# Designing a minibinder against N-acetylmuramoyl-L-alanine amidase

This site on N-acetylmuramoyl-L-alanine amidase poses a mixed chemical problem. Tryptophan and phenylalanine rings lie among arginine, lysine and glutamate side chains, so a binder has to cover greasy surface without stranding the charges beside it.

Target sequence: MRDIKYIVVHCSATQAGKAFTAKDIDRWHKERGWKGIGYHYVVNIDGSEETGRPEEQIGAHVKDYNKSSIGVCYIGGLNRMNKPEDTRTPQQKTALLALLKRLRRKYPKAKIVGHRDLSKDLNGNGTIESFEWSKACPSYNASLEYKNL

Starting binder, 72 residues: QYSDEDIDDAFYSLGMIQYFGKIRRAFKRDGQLRFEDFRKMVETITGRRFSAEEIADLRKLHKAMREVYANR

The two are predicted to dock like this:
Amino acid sequence: MRDIKYIVVHCSATQAGKAFTAKDIDRWHKERGWKGIGYHYVVNIDGSEETGRPEEQIGAHVKDYNKSSIGVCYIGGLNRMNKPEDTRTPQQKTALLALLKRLRRKYPKAKIVGHRDLSKDLNGNGTIESFEWSKACPSYNASLEYKNL
Amino acid sequence: QYSDEDIDDAFYSLGMIQYFGKIRRAFKRDGQLRFEDFRKMVETITGRRFSAEEIADLRKLHKAMREVYANR
Repeated sequence: MRDIKYIVVHCSATQAGKAFTAKDIDRWHKERGWKGIGYHYVVNIDGSEETGRPEEQIGAHVKDYNKSSIGVCYIGGLNRMNKPEDTRTPQQKTALLALLKRLRRKYPKAKIVGHRDLSKDLNGNGTIESFEWSKACPSYNASLEYKNL
Repeated sequence: QYSDEDIDDAFYSLGMIQYFGKIRRAFKRDGQLRFEDFRKMVETITGRRFSAEEIADLRKLHKAMREVYANR
């Protein structure tokens, strides 16, 4: 069993109300040259949970942290203007909380964070203007919301 | 120097992840696109018109794709 230090919350960076699925993410990640979906779990707009990459496998969702983390992705994260926004449906909020509680019990030493919370611990890319997605994902403050889990 | 991860970040940041495959294939097929031609291709594939602020990010993506795919 991998030594899991983080449970990382992501969004798919898709517009509110678009009902993409783990299969869609798997396709997009394969088109990027990966072996498939890089997240371990996906929470759909209706609150249903899908498995992605098996939990025992190293994910592909956050540079420098993949080996020690579980990746959880909810579908959404952008408004109609393609700007970051907390687009979680009530069903997604409930499902995320339940999933994160389950993972927290399984990995009691792991810290629940959002993708953007880990960008604060990095030196950035150093020499190139970085895109700002790592400062926005998952479009809400996950570490604050889940601090007491 | 740009990486594959920089390209990924740009597609997420611009809200274009669902078009990644189409844009990448078109870019690699046509190679060495000037920015104006790249922009028109992206607008056609996505059906979007980009704001002035978004154009700056699109220029970064263009430069990153040219740099990363130059040797492939």

Every structure and binding outcome here comes from prediction, and none has been measured.

At the start, the binder's first helix spans target Arg32, Ala13, Phe131 and Trp133. Its second helix lies against the target helix bearing Trp28, Glu31 and Arg32, and its fourth reaches the target's Phe131 loop. Each variant is made from the best design so far, which I call the template.

## Helices 1 and 2 at the target's tryptophans

The first substitution is Phe20His in helix 2, where the phenylalanine rests against target Glu31 and Arg32. Against the target, this form is predicted to perform far better than the starting design, and it becomes the template.

His20 keeps both contacts, touches target Trp28 and hydrogen-bonds to its backbone. Elsewhere, binder Arg25 gains a salt bridge to target Glu31 and binder Asp4 meets target Arg32, while binder Tyr12 and Arg24 lose hydrogen bonds. The likely advantage is a ring that can both pack and hydrogen-bond.

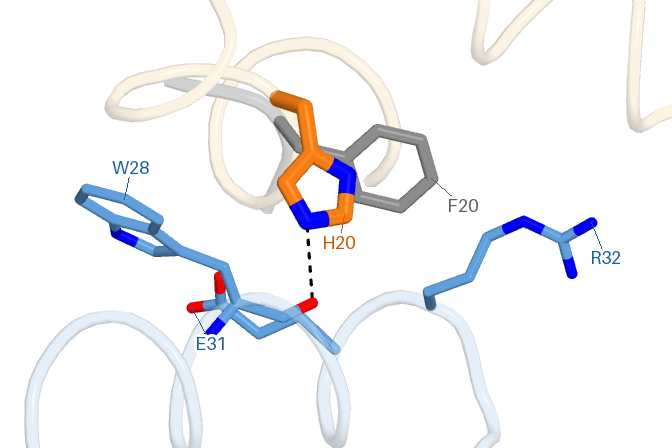
Phe20His beside target Trp28, Glu31 and Arg32, with the old side chain gray, the new one orange and target residues blue. Each close-up shows one of several predicted models, with close polar atoms joined by dashes; the text follows the consensus of the predictions, so the two can differ.

Next, Tyr12Trp and Ile17Trp come together. Tyr12 in helix 1 touches target Ala13 and Trp133, and Ile17 in helix 2 touches target Trp28. With this pair, predicted binding improves, and both are carried forward.

The tryptophans keep the same partners, binder Ser13 and Asp57 now reach target Phe131, and the backbone of binder Gln18 hydrogen-bonds to target Trp28. Broader rings may cover the site more fully, but neither substitution can be credited alone.

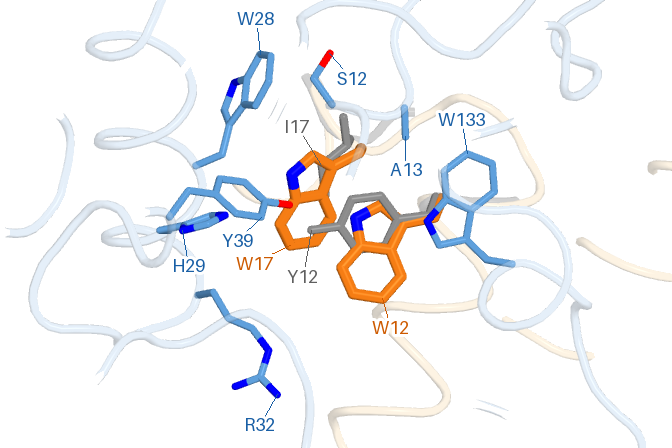
Tyr12Trp and Ile17Trp among target residues including Ala13, Trp28 and Trp133.

## Across the face from target Phe131 to Arg32

Asp57Lys reverses the charge of a helix 4 residue lying against target Phe131. Benchmarked against the template, this variant ranks far lower for predicted binding. The binder can no longer be placed reliably. Repulsion from nearby target Lys83 is a possible cause.

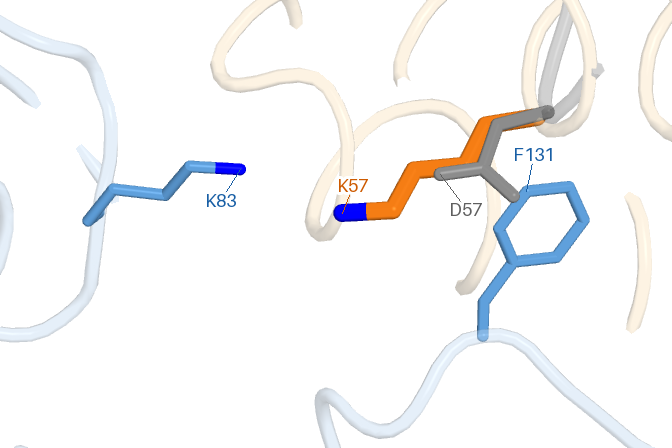
Asp57Lys laid onto the template's pose, with target Lys83 and Phe131.

Trp12Gln is paired with His20Phe. Binder Trp12 touches target Ala13 and Trp133, while His20 touches target Glu31 and Arg32 and bonds to the Trp28 backbone. This form is predicted to perform worse than the template.

The binder adopts a different pose, with Gln12 hydrogen-bonding to target His10 and Tyr39 and touching His115. Binder Phe20 keeps the packing but lacks the backbone bond. Either change could be responsible, and the new hydrogen bonds apparently do not compensate.

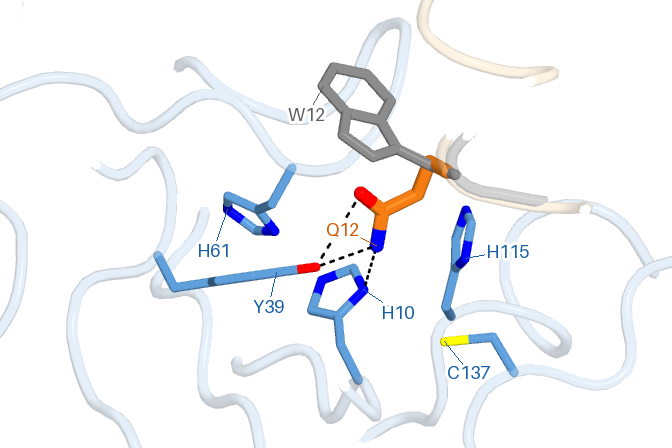
Trp12Gln near target His10, Tyr39 and His115, with the old binder laid onto the new pose.

Asp4Ser alters an early helix 1 residue that leans on target Arg32. Here, computed binding suffers badly. No dependable bound arrangement emerges. My inference is that a negative charge near that arginine helps, even without a salt bridge.

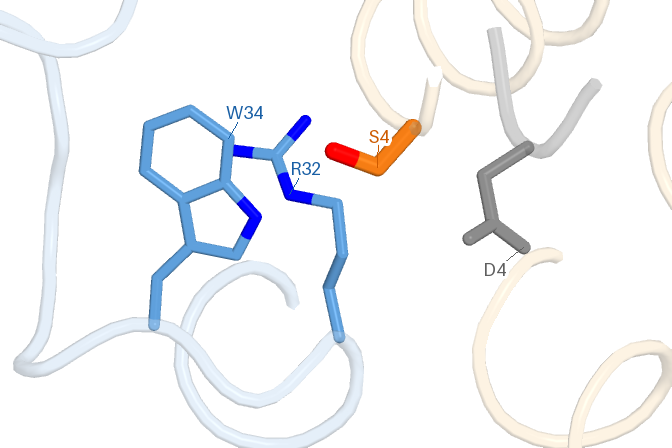
Asp4Ser beside target Arg32 and Trp34.

Trp17Leu replaces the helix 2 ring that sits against target Trp28. Compared with the template, the variant ranks far lower for modelled binding.

The pose shifts: Leu17 meets target Ala13 instead, and binder Asp4 and Asp8 lose their packing with target Arg32. Leucine may have the wrong shape to hold this helix in place. Size alone is an incomplete explanation, since the original isoleucine does reach target Trp28.

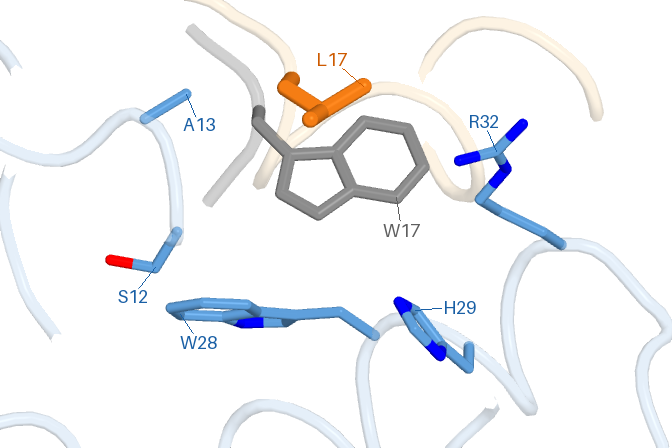
Trp17Leu with target Ala13, Trp28, His29 and Arg32.

Asp9Phe puts a ring in helix 1 where the aspartate touches target Phe131. Against the target, this form is expected to perform far worse than the template. Phe9 finds no consistent partner. An aromatic neighbor does not guarantee stacking, and this spot probably suits a small polar group.

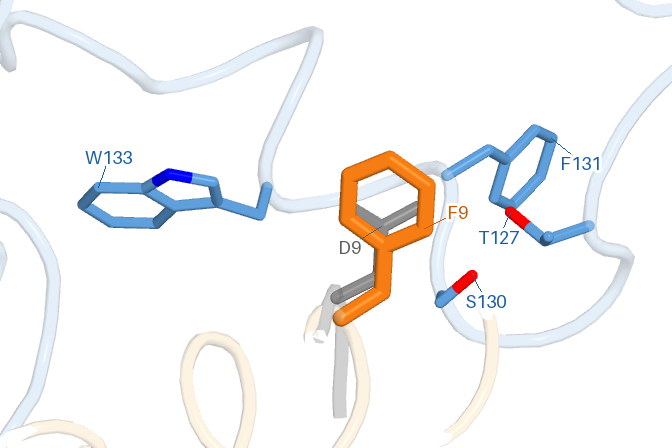
Asp9Phe near target Ser130, Phe131 and Trp133.

Asp8Pro changes a helix 1 residue that lies along target Arg32 and forms a salt bridge with it. With proline, predicted binding suffers heavily. The binder's position becomes uncertain. Proline removes the charge and lacks the backbone NH used in helical hydrogen bonding, and either loss could matter.

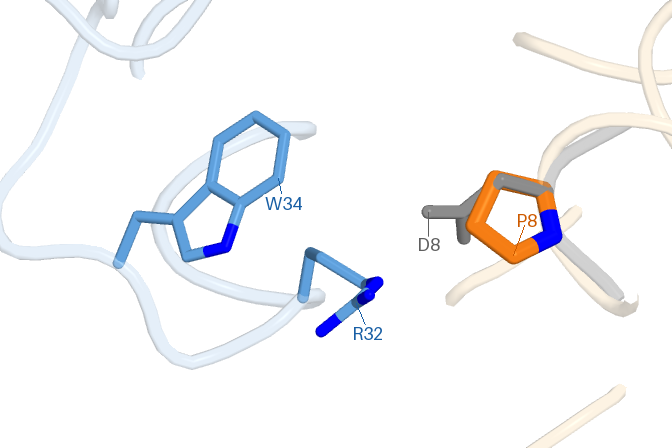
Asp8Pro laid onto the template's pose, with target Arg32 and Trp34.

Gln18Phe is in helix 2, where the glutamine contacts the target's Phe20 and Trp28 and bonds to the latter through its own backbone. Set against the template, the variant ranks far lower for predicted binding. There is no trustworthy pose to inspect, but a rigid ring may not fit where a slender, polar-tipped chain does.

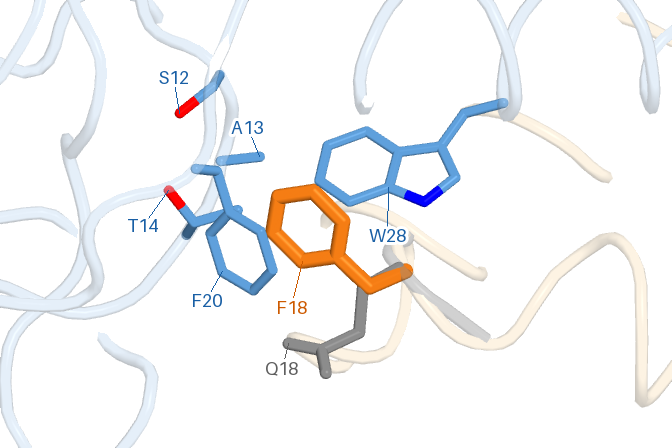
Gln18Phe laid onto the template's pose, with target Ala13, Phe20 and Trp28.

His20Ile replaces the histidine that bonds to the target's Trp28 backbone and rests on Glu31 and Arg32. This form is computed to perform far worse than the template.

Ile20 only grazes target Trp28 and Arg32, and binder Asp4 loses its contact. Gains elsewhere, including a salt bridge from binder Glu5 to target Lys63, do not offset this. Isoleucine offers neither a flat ring nor a side-chain hydrogen bond, which plausibly explains the drop.

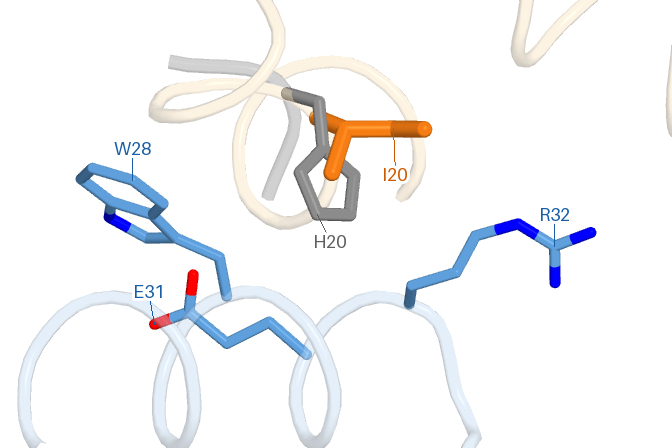
His20Ile beside target Trp28, Glu31 and Arg32.

Asp8Glu lengthens the binder's salt-bridge partner for target Arg32 by one methylene. With this substitution, modelled binding suffers severely. The complex has no well-defined geometry. Because the charge is unchanged, the result suggests that aspartate's reach matters here too.

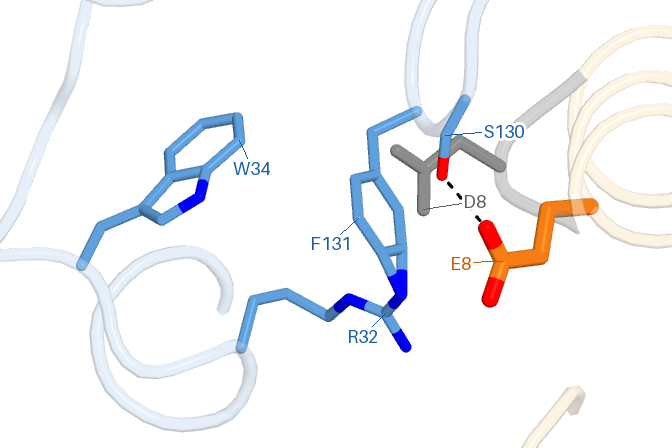
Asp8Glu with target Arg32, Trp34 and Phe131.

Glu5Tyr and Ala10Phe add two rings to helix 1. Glu5 only brushes target Arg32, while Ala10 sits against target Phe131. Benchmarked against the template, this variant ranks far lower for computed binding. It cannot be placed with confidence. Crowding at position 10 and lost charge at position 5 are both plausible, and the pair does not separate them.

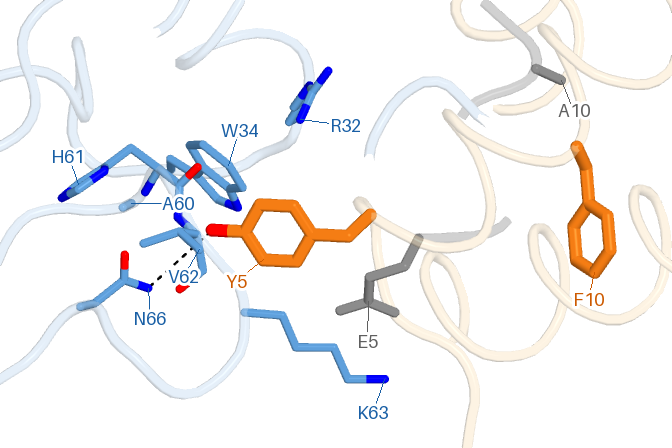
Glu5Tyr and Ala10Phe with target residues including Arg32, Trp34 and Lys63.

## The target's Phe131 loop and Trp28 patch

Ser13Ile enlarges a helix 1 residue in contact with target Phe131. Against the target, this form is predicted to perform far worse than the template. Its bound position is unresolved. A branched hydrophobic side chain may need more room than this loop leaves.

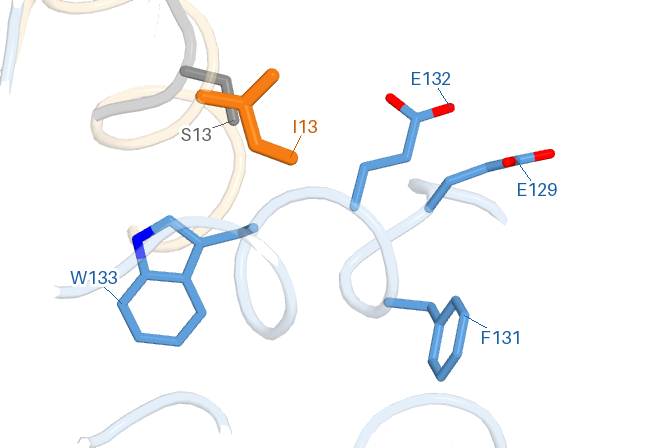
Ser13Ile beside target Glu129, Phe131, Glu132 and Trp133.

Gln18Glu adds a charge, with little change of shape, to the residue lying against target Phe20 and Trp28. With glutamate, predicted binding improves, and this variant becomes the template.

Binder Glu18 retains both ring contacts and its backbone hydrogen bond, and adds a salt bridge to target Lys18. The gain probably comes from pairing that charge while preserving the fit, which phenylalanine is poorly equipped to do.

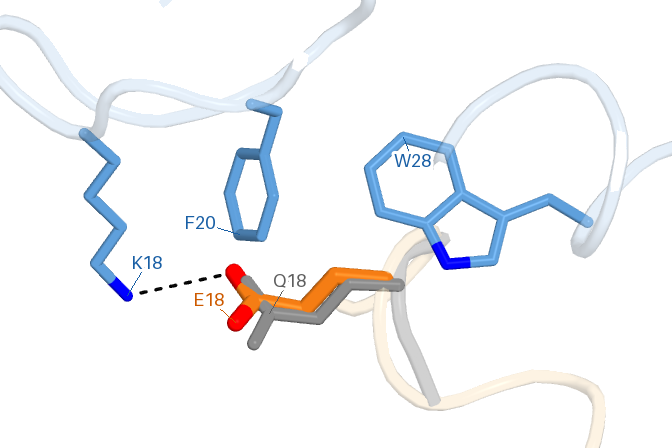
Gln18Glu with target Lys18, Phe20 and Trp28.

Asp9Leu and Ser13Val make helix 1 more hydrophobic. In the current template, Asp9 contacts target Phe131, Glu132 and Trp133 and hydrogen-bonds to the backbone of the latter two, while Ser13 touches target Phe131. The variant ranks far below the template for predicted binding.

Val13 keeps its partner, but Leu9 touches only target Trp133 and loses the hydrogen bonds. That loss would fit the Asp9Phe result, although Ser13Ile suggests that branching at position 13 could also contribute.

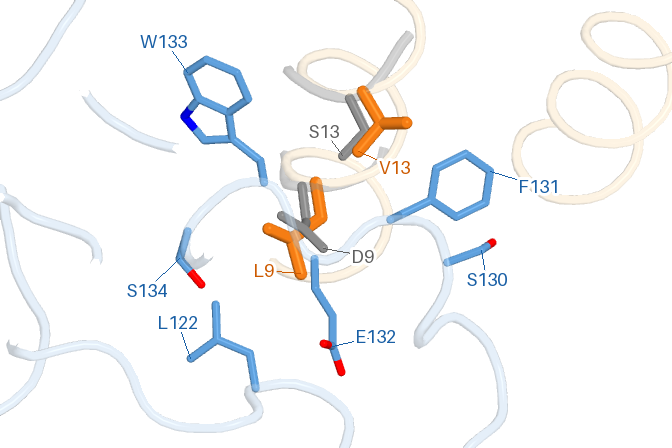
Asp9Leu and Ser13Val beside target Phe131, Glu132 and Trp133.

His20Phe now comes alone, replacing a histidine that contacts target Trp28, Glu31 and Arg32 and bonds to the Trp28 backbone. This form is expected to perform far worse than the template.

Binder Phe20 holds only target Glu31 and Arg32. Binder Glu18 also loses its backbone bond, and binder Ser13 leaves target Phe131. This mirrors the first variant and suggests that histidine's hydrogen bond helps seat the wider interface.

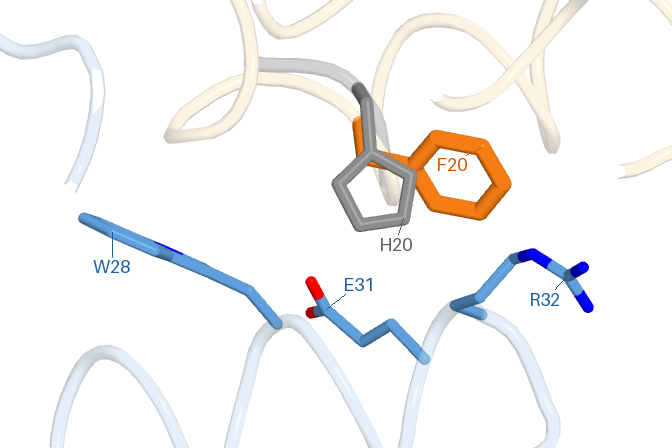
His20Phe beside target Trp28, Glu31 and Arg32.

## The interface as a whole

The best design carries Tyr12Trp, Ile17Trp, Gln18Glu and Phe20His. It ranks far above the start for predicted binding, and its interface is modelled with confidence.

Final sequence: QYSDEDIDDAFWSLGMWEYHGKIRRAFKRDGQLRFEDFRKMVETITGRRFSAEEIADLRKLHKAMREVYANR

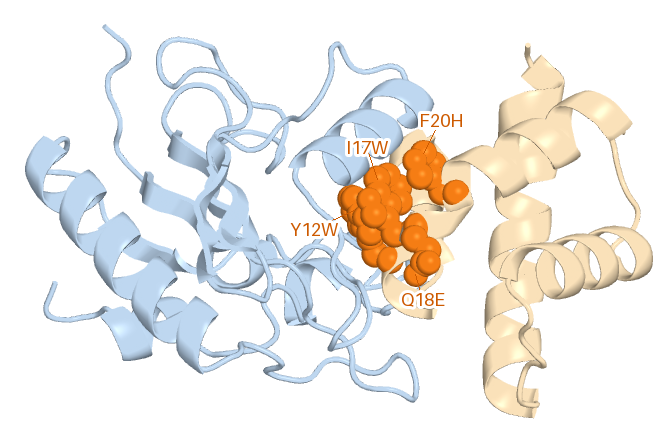
The final complex, with the target pale blue, the binder pale orange and side chains that differ from the start as orange spheres.

On binder helix 2, the predictions favor packing combined with specific polar contacts. The clearest case is histidine at 20, bonded to the target's Trp28 backbone. Glutamate at 18 lies against the target's rings while pairing with its Lys18. Tryptophans at 12 and 17, facing target Trp133 and Trp28 respectively, are favored as a pair.

On helix 1, they favor short acidic side chains: aspartates at 4 and 8 beside target Arg32, and at 9 against the backbone of target Glu132 and Trp133. Around target Phe131, they support keeping binder Ser13 and Asp57, and less certainly Ala10.

The predictions argue against trading these polar residues for hydrophobic bulk merely because an aromatic ring is nearby. They also disfavor leucine at 17, lysine at 57, serine at 4, and either proline or the longer glutamate at 8. In the models, this target wants its rings covered by side chains that also satisfy the neighboring charges and backbone.